# Side-chain swaps in a minibinder against a DNA repair methyltransferase

The target is methylated-DNA--protein-cysteine methyltransferase from Alphaproteobacteria: MLTTATLPSPIGPITLVLRGDTIVICEFADRAARVAKQLETFFPDEETQDGAAPGPIVQAFEAYFSGDRDALDSLDTDPLGTDYERKVWQALRGVPAGNTTSYGAMAKELGSSPRAIGRANGRNPVCLIHPCHRVIGADGSLTGYAGGLDRKEWLLRHEGAMLAL

The starting design is an 86-residue minibinder: SYYYYYYYYYDDEEEESLEAVFKLLYKFYDEAYEKGLTKEELAEIVFNNLSPKSQKYFKSDPKKLRIFLYVVNLFINTKEVLKEQQ

Structure prediction before any mutation:
């Protein structure tokens, strides 16, 4: 049994899908097709129900958006994908709020290519907590983000990786 | 070079069909809510207003129809959360 919950945020509602206290999907709600495809691919026979996220998870998101930039770091996740994809997504958790990395730097770290890193980032089913928004071009360009470049910029400014206006 | 988050639509037909679903949801949700329609009634209205090509796409495979229904349900839940925060 999976629980689907919706949380508010300053940059639009967020959909969480949970098995117990473990987050298997975190996505902006206007990207519902990405959620649906992830559910159909990895949980085709599992029922989903609408419900509330556990209180500690709600509090972590509230704290994160209120300025506690590390508040999501301890949340339990299980992003499903290939072994390579999970390796990339786990490496993302090593990029702290207020910092960025590049596709090339991650490729070097993982023995991979920048294009393969970019593809894995685009498939990240648990955004924010696996912080794919912190991966940018070597020239500082934002390049892309599944939630949209306006959100990527907002998150980086919120975390102190870019100057607030 | 450009490194993109890959938008996860596998082909043009899927992307076009899901984009149409979102456009119809944005078009009809407020009226459906005012009239007290169920999730199933709104899903039926949205489906019936899709092009014949998109209707065929979603009906071609039970998996695709489930994706359509998930998208409608997630959209409605998002709107309900937003209304509760007013």
């Amino acid at each position: 049994m999976l629980t689907t919950a919706t949380l508010p945020s300053p940059i639009g509602p967020i959909t969480l899908v949970l098995r117990g206290d473990t987050i298997v999907i975190c996505e902006f709600a206007d990207r519902a097709a990405r959620v649906a495809k992830q559910l159909e691919t990895f949980f085709p026979d599992e029922e989903t129900q609408d419900g509330a996220a556990p209180g500690p998870i709600v509090q972590a998101f509230e704290a994160y958006f209120s300025g506690d930039r590390d508040a999501l770091d301890s949340l339990d996740t299980d992003p499903l994908g290939t072994d390579y994809e999970r390796k990339v997504w786990q490496a993302l958790r090593g990029v702290p709020a207020g910092n960025t990395t590049s596709y090339g730097a991650m490729a070097k770290e993982l023995g991979s290519s920048p294009r393969a890193i970019g593809r894995a980032n685009g498939r990240n089913p648990v955004c924010l907590i696996h912080p794919c928004h912190r991966v940018i071009g070597a020239d500082g360009s934002l390049t892309g983000y599944a939630g949209g470049l306006d959100r990527k910029e907002w998150l980086l400014r919120h975390e102190g990786a870019m100057l607030a206006l | 070079s450009y490194y993109y988050y890959y938008y996860y639509y596998y082909d043009d037909e899927e992307e076009e069909s899901l984009e149409a679903v979102f456009k119809l949801l944005y078009k009809f949700y407020d009226e459906a809510y005012e009239k007290g329609l169920t999730k199933e009634e709104l899903a039926e209205i949205v489906f019936n207003n899709l092009s014949p090509k998109s209707q065929k796409y979603f009906k071609s495979d039970p998996k695709k129809l489930r994706i359509f229904l998930y998208v409608v349900n997630l959209f409605i839940n998002t709107k309900e959360v937003l209304k509760e925060q007013q």

The site spans the target's helical stretch from Ala32 to Glu40, strand residues such as Thr6, Thr48 and Asp50, loops bearing Pro8, Pro13 and Pro44, and a patch around Arg119 and Arg123.

Every complex here is a computed model, so the binding outcomes are predictions rather than measurements. Each variant is built on and compared with the template, the best design so far. The first template is the starting design, which cannot be reliably placed on the target.

## 1. p.Tyr70Phe

With p.Tyr70Phe, predicted binding stays about where it was. The swap removes a hydroxyl from the binder's fifth helix while keeping the aromatic ring. Neither version settles into a trustworthy pose, so there are no contacts to compare. The template is unchanged.

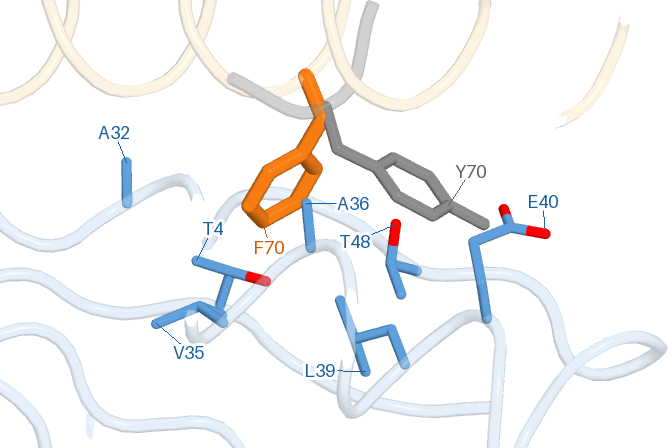
The p.Tyr70Phe swap near target Ala36, Leu39 and Thr48, with the old side chain in gray, the new one in orange and target residues in blue. Here and below, any dashes link polar atoms that lie close in one sampled model; a bond that most other predictions lack is treated as absent in the text.

## 2. p.Lys63Met

Predicted affinity for the p.Lys63Met variant goes down. A positive side chain in the fifth helix becomes a neutral, greasy one. The charge may be useful, but placement is uncertain both before and after, so contacts cannot explain the drop. Lys63 stays.

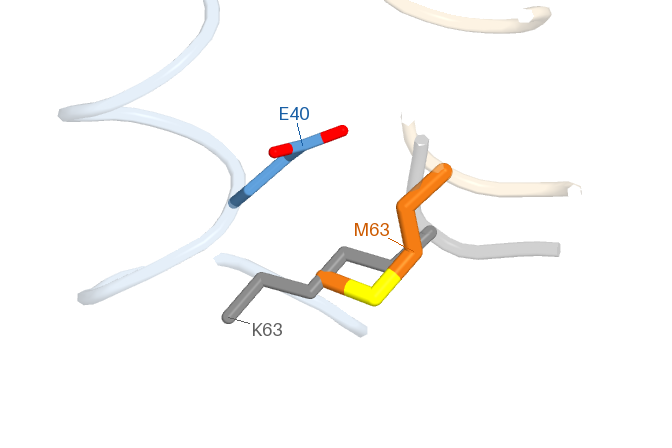
The p.Lys63Met swap with target Glu40.

## 3. p.Tyr4Gln

Versus the template, p.Tyr4Gln is predicted to bind better. Glutamine replaces a bulky ring in the binder's tyrosine-rich first helix, yet forms no lasting contact with the target. The earlier pose is unreliable, leaving the cause open, though a smaller, helix-friendly residue might help this segment settle. The variant becomes the template.

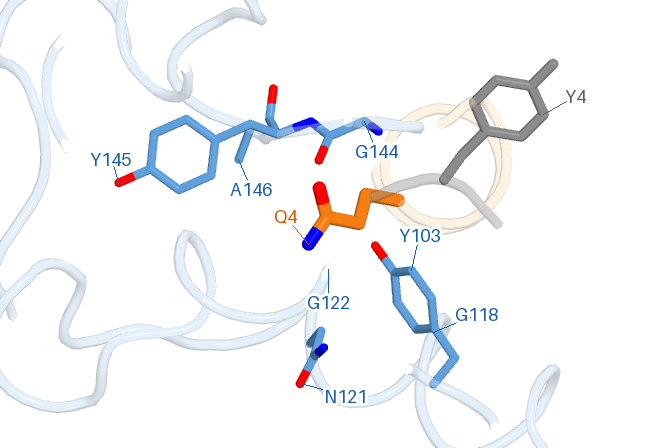
The p.Tyr4Gln swap near target Asn121, Gly122, Gly144 and Tyr145.

## 4. p.Asn77Tyr

The modelled affinity of the p.Asn77Tyr variant comes out behind the template's. In the fifth helix, binder Asn77 hydrogen-bonds to target Asp50. Tyrosine instead bonds to the backbone of target Thr4 and Gly51 and leans against Thr4, Ala5 and Asp50.

The binder shifts, bringing its Phe22 against target Asp30 and its Val71 against target Ala32. However, binder Lys39 loses its salt bridge to target Asp50, and binder Arg66 lets go of target Pro44. The large ring seems to win local contacts by unsettling a useful polar arrangement. Asn77 is retained.

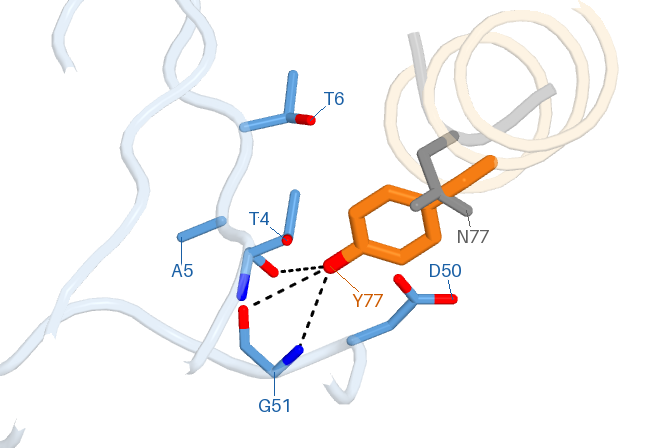
The p.Asn77Tyr swap with target Thr4, Ala5, Asp50 and Gly51.

## 5. p.Val81Phe

Where p.Val81Phe is made, the binder's predicted affinity climbs. Near the end of the fifth helix, valine reaches only target Thr6, whereas phenylalanine also covers Leu7, Pro8 and Pro13. Proline rings are good partners for an aromatic face, so the gain plausibly comes from burying more of this largely nonpolar patch. Phe81 joins the template.

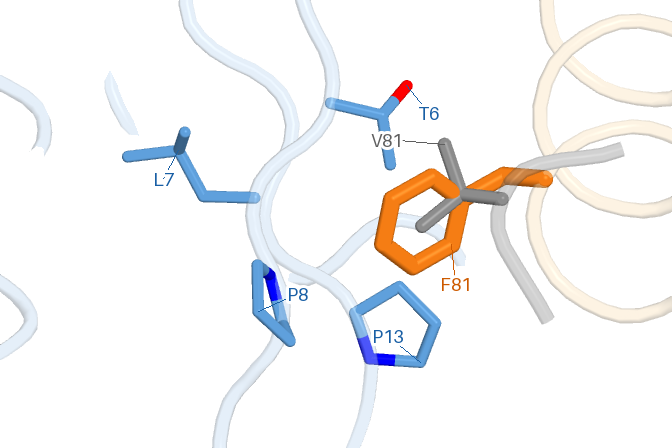
The p.Val81Phe swap with target Thr6, Leu7, Pro8 and Pro13.

## 6. p.Leu18Glu

The binder bearing p.Leu18Glu is predicted to underperform the template. Leu18, in the second helix, only grazes target Ala33. Glutamate forms a salt bridge with target Lys37, but binder Glu14, already a partner of that lysine, stops resting against it. The acids may compete, or the leucine may support the binder's own fold. Either way, a new salt bridge is no guarantee of improvement, and Leu18 stays.

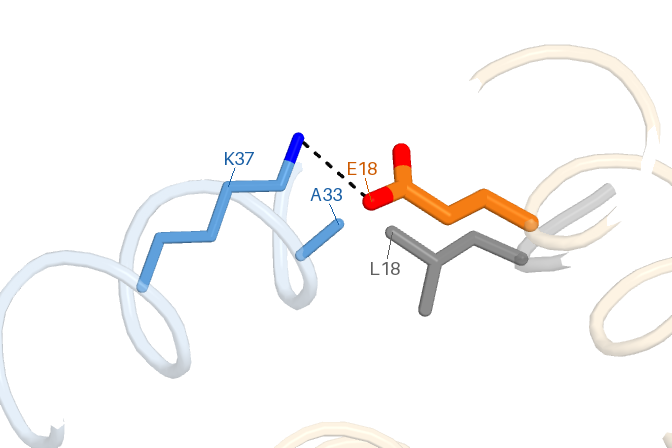
The p.Leu18Glu swap with target Ala33 and Lys37.

## 7. p.Glu14Asn

For p.Glu14Asn, computed binding falls sharply. Glu14, in the binder's second helix, lies along target Lys37 and pairs with its charge. The shorter, neutral asparagine gives up both interactions and hydrogen-bonds to target Glu40.

The pose moves too. Binder Lys63 finds target Pro44 and Asp45, and binder Tyr70 bonds to target Thr4. Meanwhile, binder Lys63 and Arg66 no longer press against target Glu40, and the bridge from binder Lys39 to target Asp50 breaks. This suggests that Glu14 helps hold the whole binder in register. The swap is dropped.

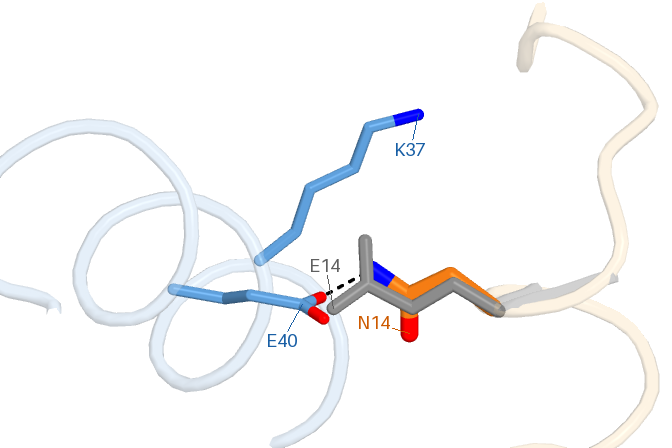
The p.Glu14Asn swap with target Lys37 and Glu40, the old binder superimposed on the new pose.

## 8. p.Ile76Val

Predicted affinity for the p.Ile76Val variant goes up. Neither side chain at this fifth-helix position stays in touch with the target, so the contacts offer no explanation. Trimming a carbon might subtly change how the binder's helices fit together. Val76 is carried forward.

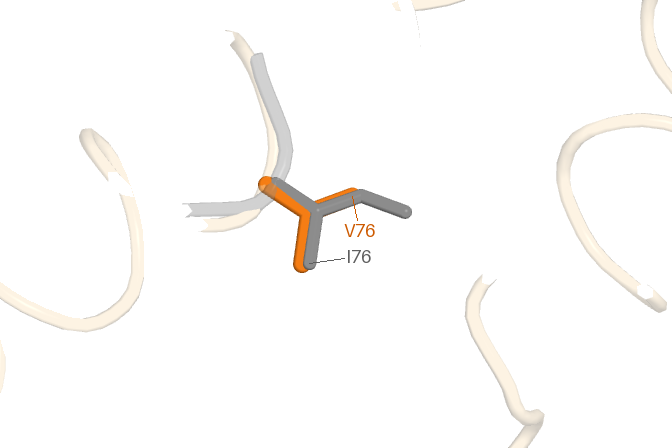
The p.Ile76Val swap, with no target residue near enough to show.

## 9. p.Phe81Arg

Versus the template, p.Phe81Arg is expected to bind far worse. Arginine keeps contact with target Thr6 but abandons Leu7, Pro8 and Pro13, turning to form a salt bridge with Asp50 and a hydrogen bond with the Gly51 backbone.

As the binder repositions, it picks up contacts elsewhere, including its Leu18 with target Ala33. But binder Tyr6 leaves target Gly144, binder Tyr70 leaves target Thr48, and binder Lys39 loses target Asp50. The new polar bonds apparently cannot repay these losses and the uncovering of the proline patch. Phe81 remains.

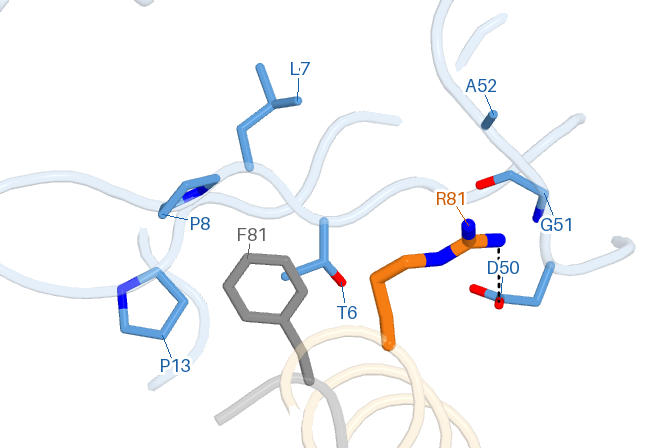
The p.Phe81Arg swap with target Thr6, Leu7, Pro8, Pro13, Asp50 and Gly51.

## 10. p.Tyr10Phe

The predicted affinity of the p.Tyr10Phe variant comes out ahead of the template's. In the loop after the binder's first helix, Tyr10 sits against target Ala33 and Lys37 and hydrogen-bonds to the Arg34 backbone. Phenylalanine forfeits that bond but nestles against all of these residues, while binder Tyr9 gains contact with target Gln38.

Arginine and lysine have long hydrocarbon stems, so even a charged surface can suit a nonpolar ring. Here that fit seems worth more than the hydroxyl. Phe10 enters the template.

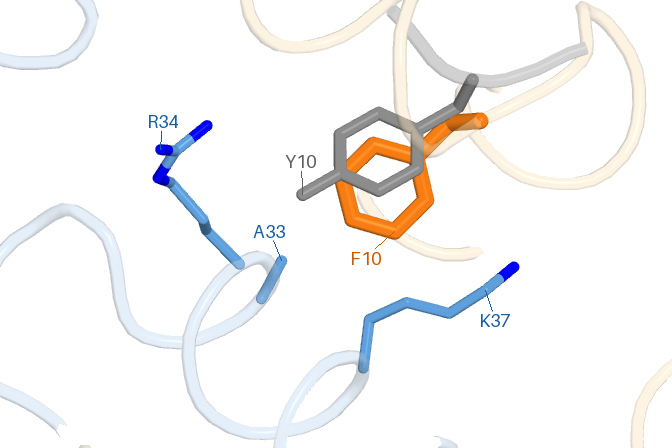
The p.Tyr10Phe swap with target Ala33, Arg34 and Lys37.

## 11. p.Phe81Glu

Where p.Phe81Glu is made, modelled affinity drops steeply. Glutamate still touches target Thr6, Pro8 and Pro13 but misses Leu7. Binder Gln85 reaches target Pro8, while binder Tyr9 and Ile67 lose their close fit with target Gln38 and Lys37, respectively. A carboxylate is costly to shield from water without a partner, which probably explains why similar contacts serve it so poorly. The template keeps Phe81.

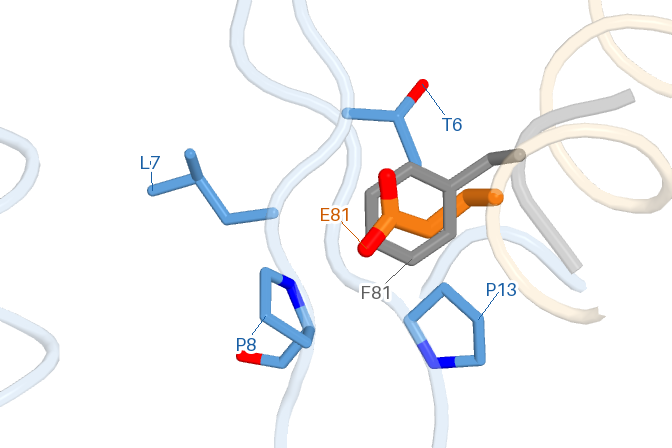
The p.Phe81Glu swap with target Thr6, Leu7, Pro8 and Pro13.

## 12. p.Phe81Val

The binder bearing p.Phe81Val underperforms the template in the prediction. The restored valine now reaches target Thr6, Pro8 and Pro13, though not Leu7. The pose shifts, bringing binder Thr78 to target Pro13 and drawing binder Tyr9 away from target Arg34, Lys37 and Gln38. Valine costs less than either charged residue did, suggesting that nonpolar character and size both matter here. Phe81 stays.

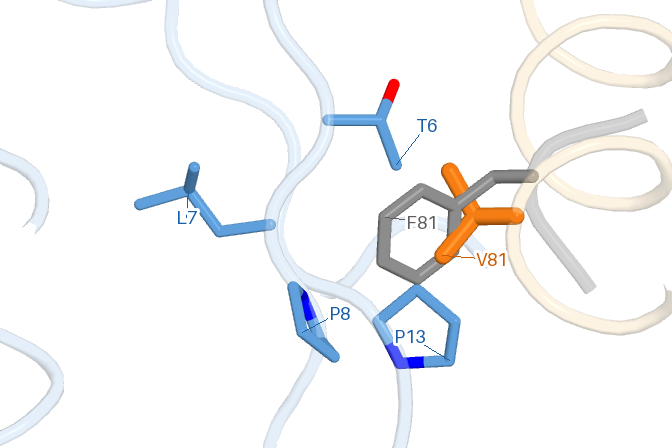
The p.Phe81Val swap with target Thr6, Leu7, Pro8 and Pro13.

## 13. p.Tyr3Phe

With p.Tyr3Phe, expected binding stays put. Neither ring at this first-helix position engages the target consistently, so the hydroxyl probably has little to contribute. The template keeps Tyr3.

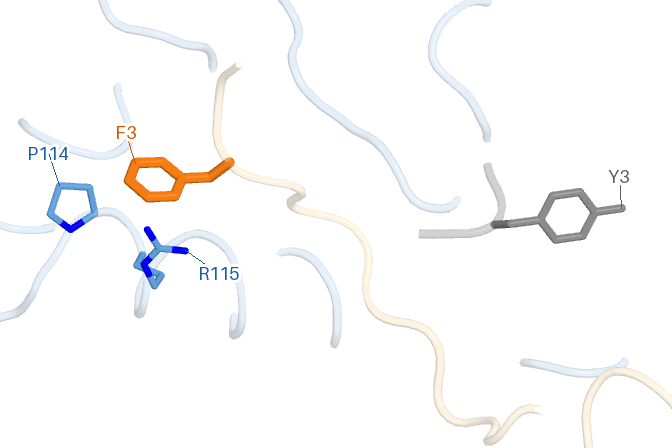
The p.Tyr3Phe swap near target Pro114 and Arg115, the old binder superimposed on the new pose.

## 14. p.Asn73Lys

Predicted affinity for the p.Asn73Lys variant stays about the same. Binder Asn73, in the fifth helix, hydrogen-bonds to target Asp50. Lysine makes a salt bridge there instead and bonds to both the side chain and backbone of target Thr48. The cost of immobilizing a flexible lysine and stripping away its water may cancel these additions. Asn73 is kept.

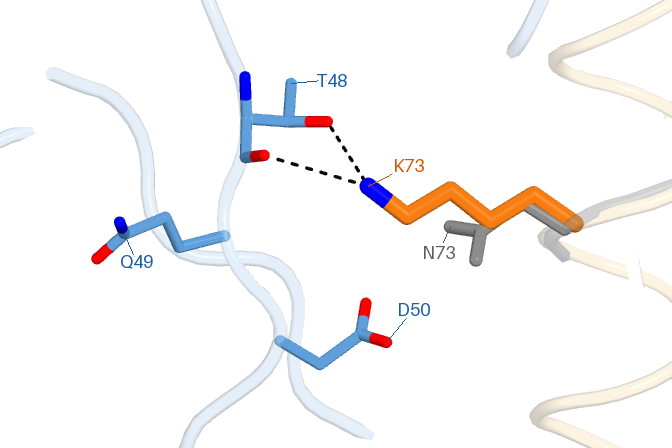
The p.Asn73Lys swap with target Thr48, Gln49 and Asp50.

## 15. p.Tyr70His

Versus the template, p.Tyr70His is predicted to bind about equally well. Binder Tyr70 rests on target Ala36, Leu39 and Thr48, and the smaller histidine loses only Thr48. Binder Arg66 settles against target Glu40 while giving up its hold on the target's Phe43–Pro44 loop. A ring over Ala36 and Leu39 may be sufficient here. The template is unchanged.

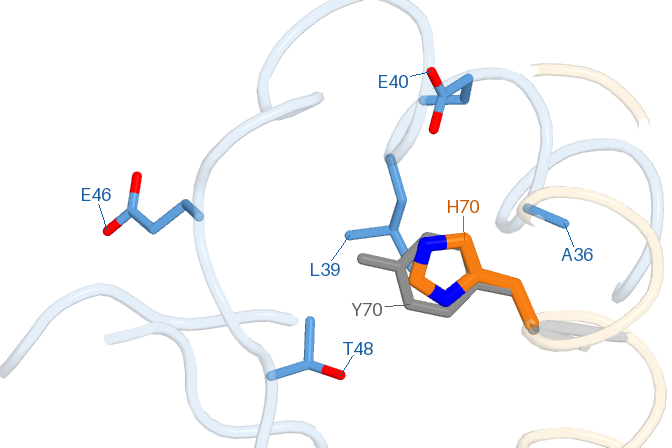
The p.Tyr70His swap with target Ala36, Leu39, Glu40 and Thr48.

## The resulting design

The best design is variant 10, carrying p.Tyr4Gln/p.Tyr10Phe/p.Ile76Val/p.Val81Phe. It is predicted to bind far better than the starting design, and its interface is modelled with confidence.

Its sequence is: SYYQYYYYYFDDEEEESLEAVFKLLYKFYDEAYEKGLTKEELAEIVFNNLSPKSQKYFKSDPKKLRIFLYVVNLFVNTKEFLKEQQ

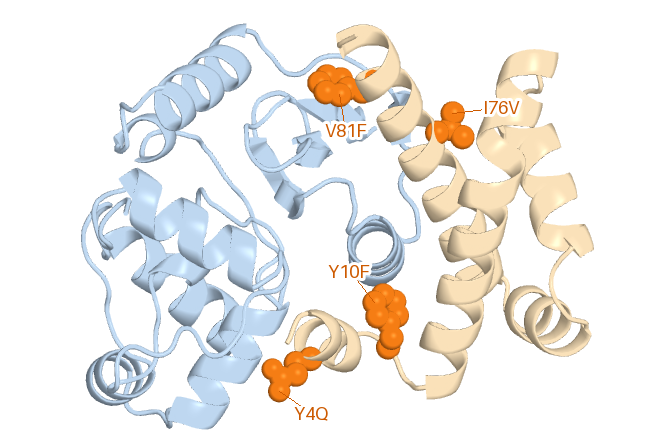
The final complex, with the target in pale blue, the binder in pale orange and side chains that differ from the start as orange spheres.

## What this target wants

The predictions favor a large nonpolar ring at binder position 81, covering target Thr6, Leu7, Pro8 and Pro13. They also favor phenylalanine at binder position 10, against target Ala33, Arg34 and Lys37, and glutamate at position 14 to pair with that lysine.

Around target Asp50, the models favor polar partners: binder Lys39, Asn77 and either asparagine or lysine at 73. Binder position 70 accepts tyrosine or histidine over target Ala36 and Leu39. Glutamine at binder position 4 and valine at 76 are preferred without any steady target contact.

Other contacts appear in the final model but are untested by swaps. Binder Ile67, Val71 and Leu74 line the target helix, binder Arg66 ties target Glu40 to the following loop, and binder Tyr5, Tyr8 and Tyr9 reach the region around target Gly122 and Arg123.

The predictions argue against charge or a small side chain at binder position 81, tyrosine at 77, an extra acid at 18, asparagine at 14 and, on less certain structural grounds, methionine at 63. Overall, they favor well-fitted nonpolar contacts that preserve the existing charge pairs, while none of the added salt bridges improves predicted binding.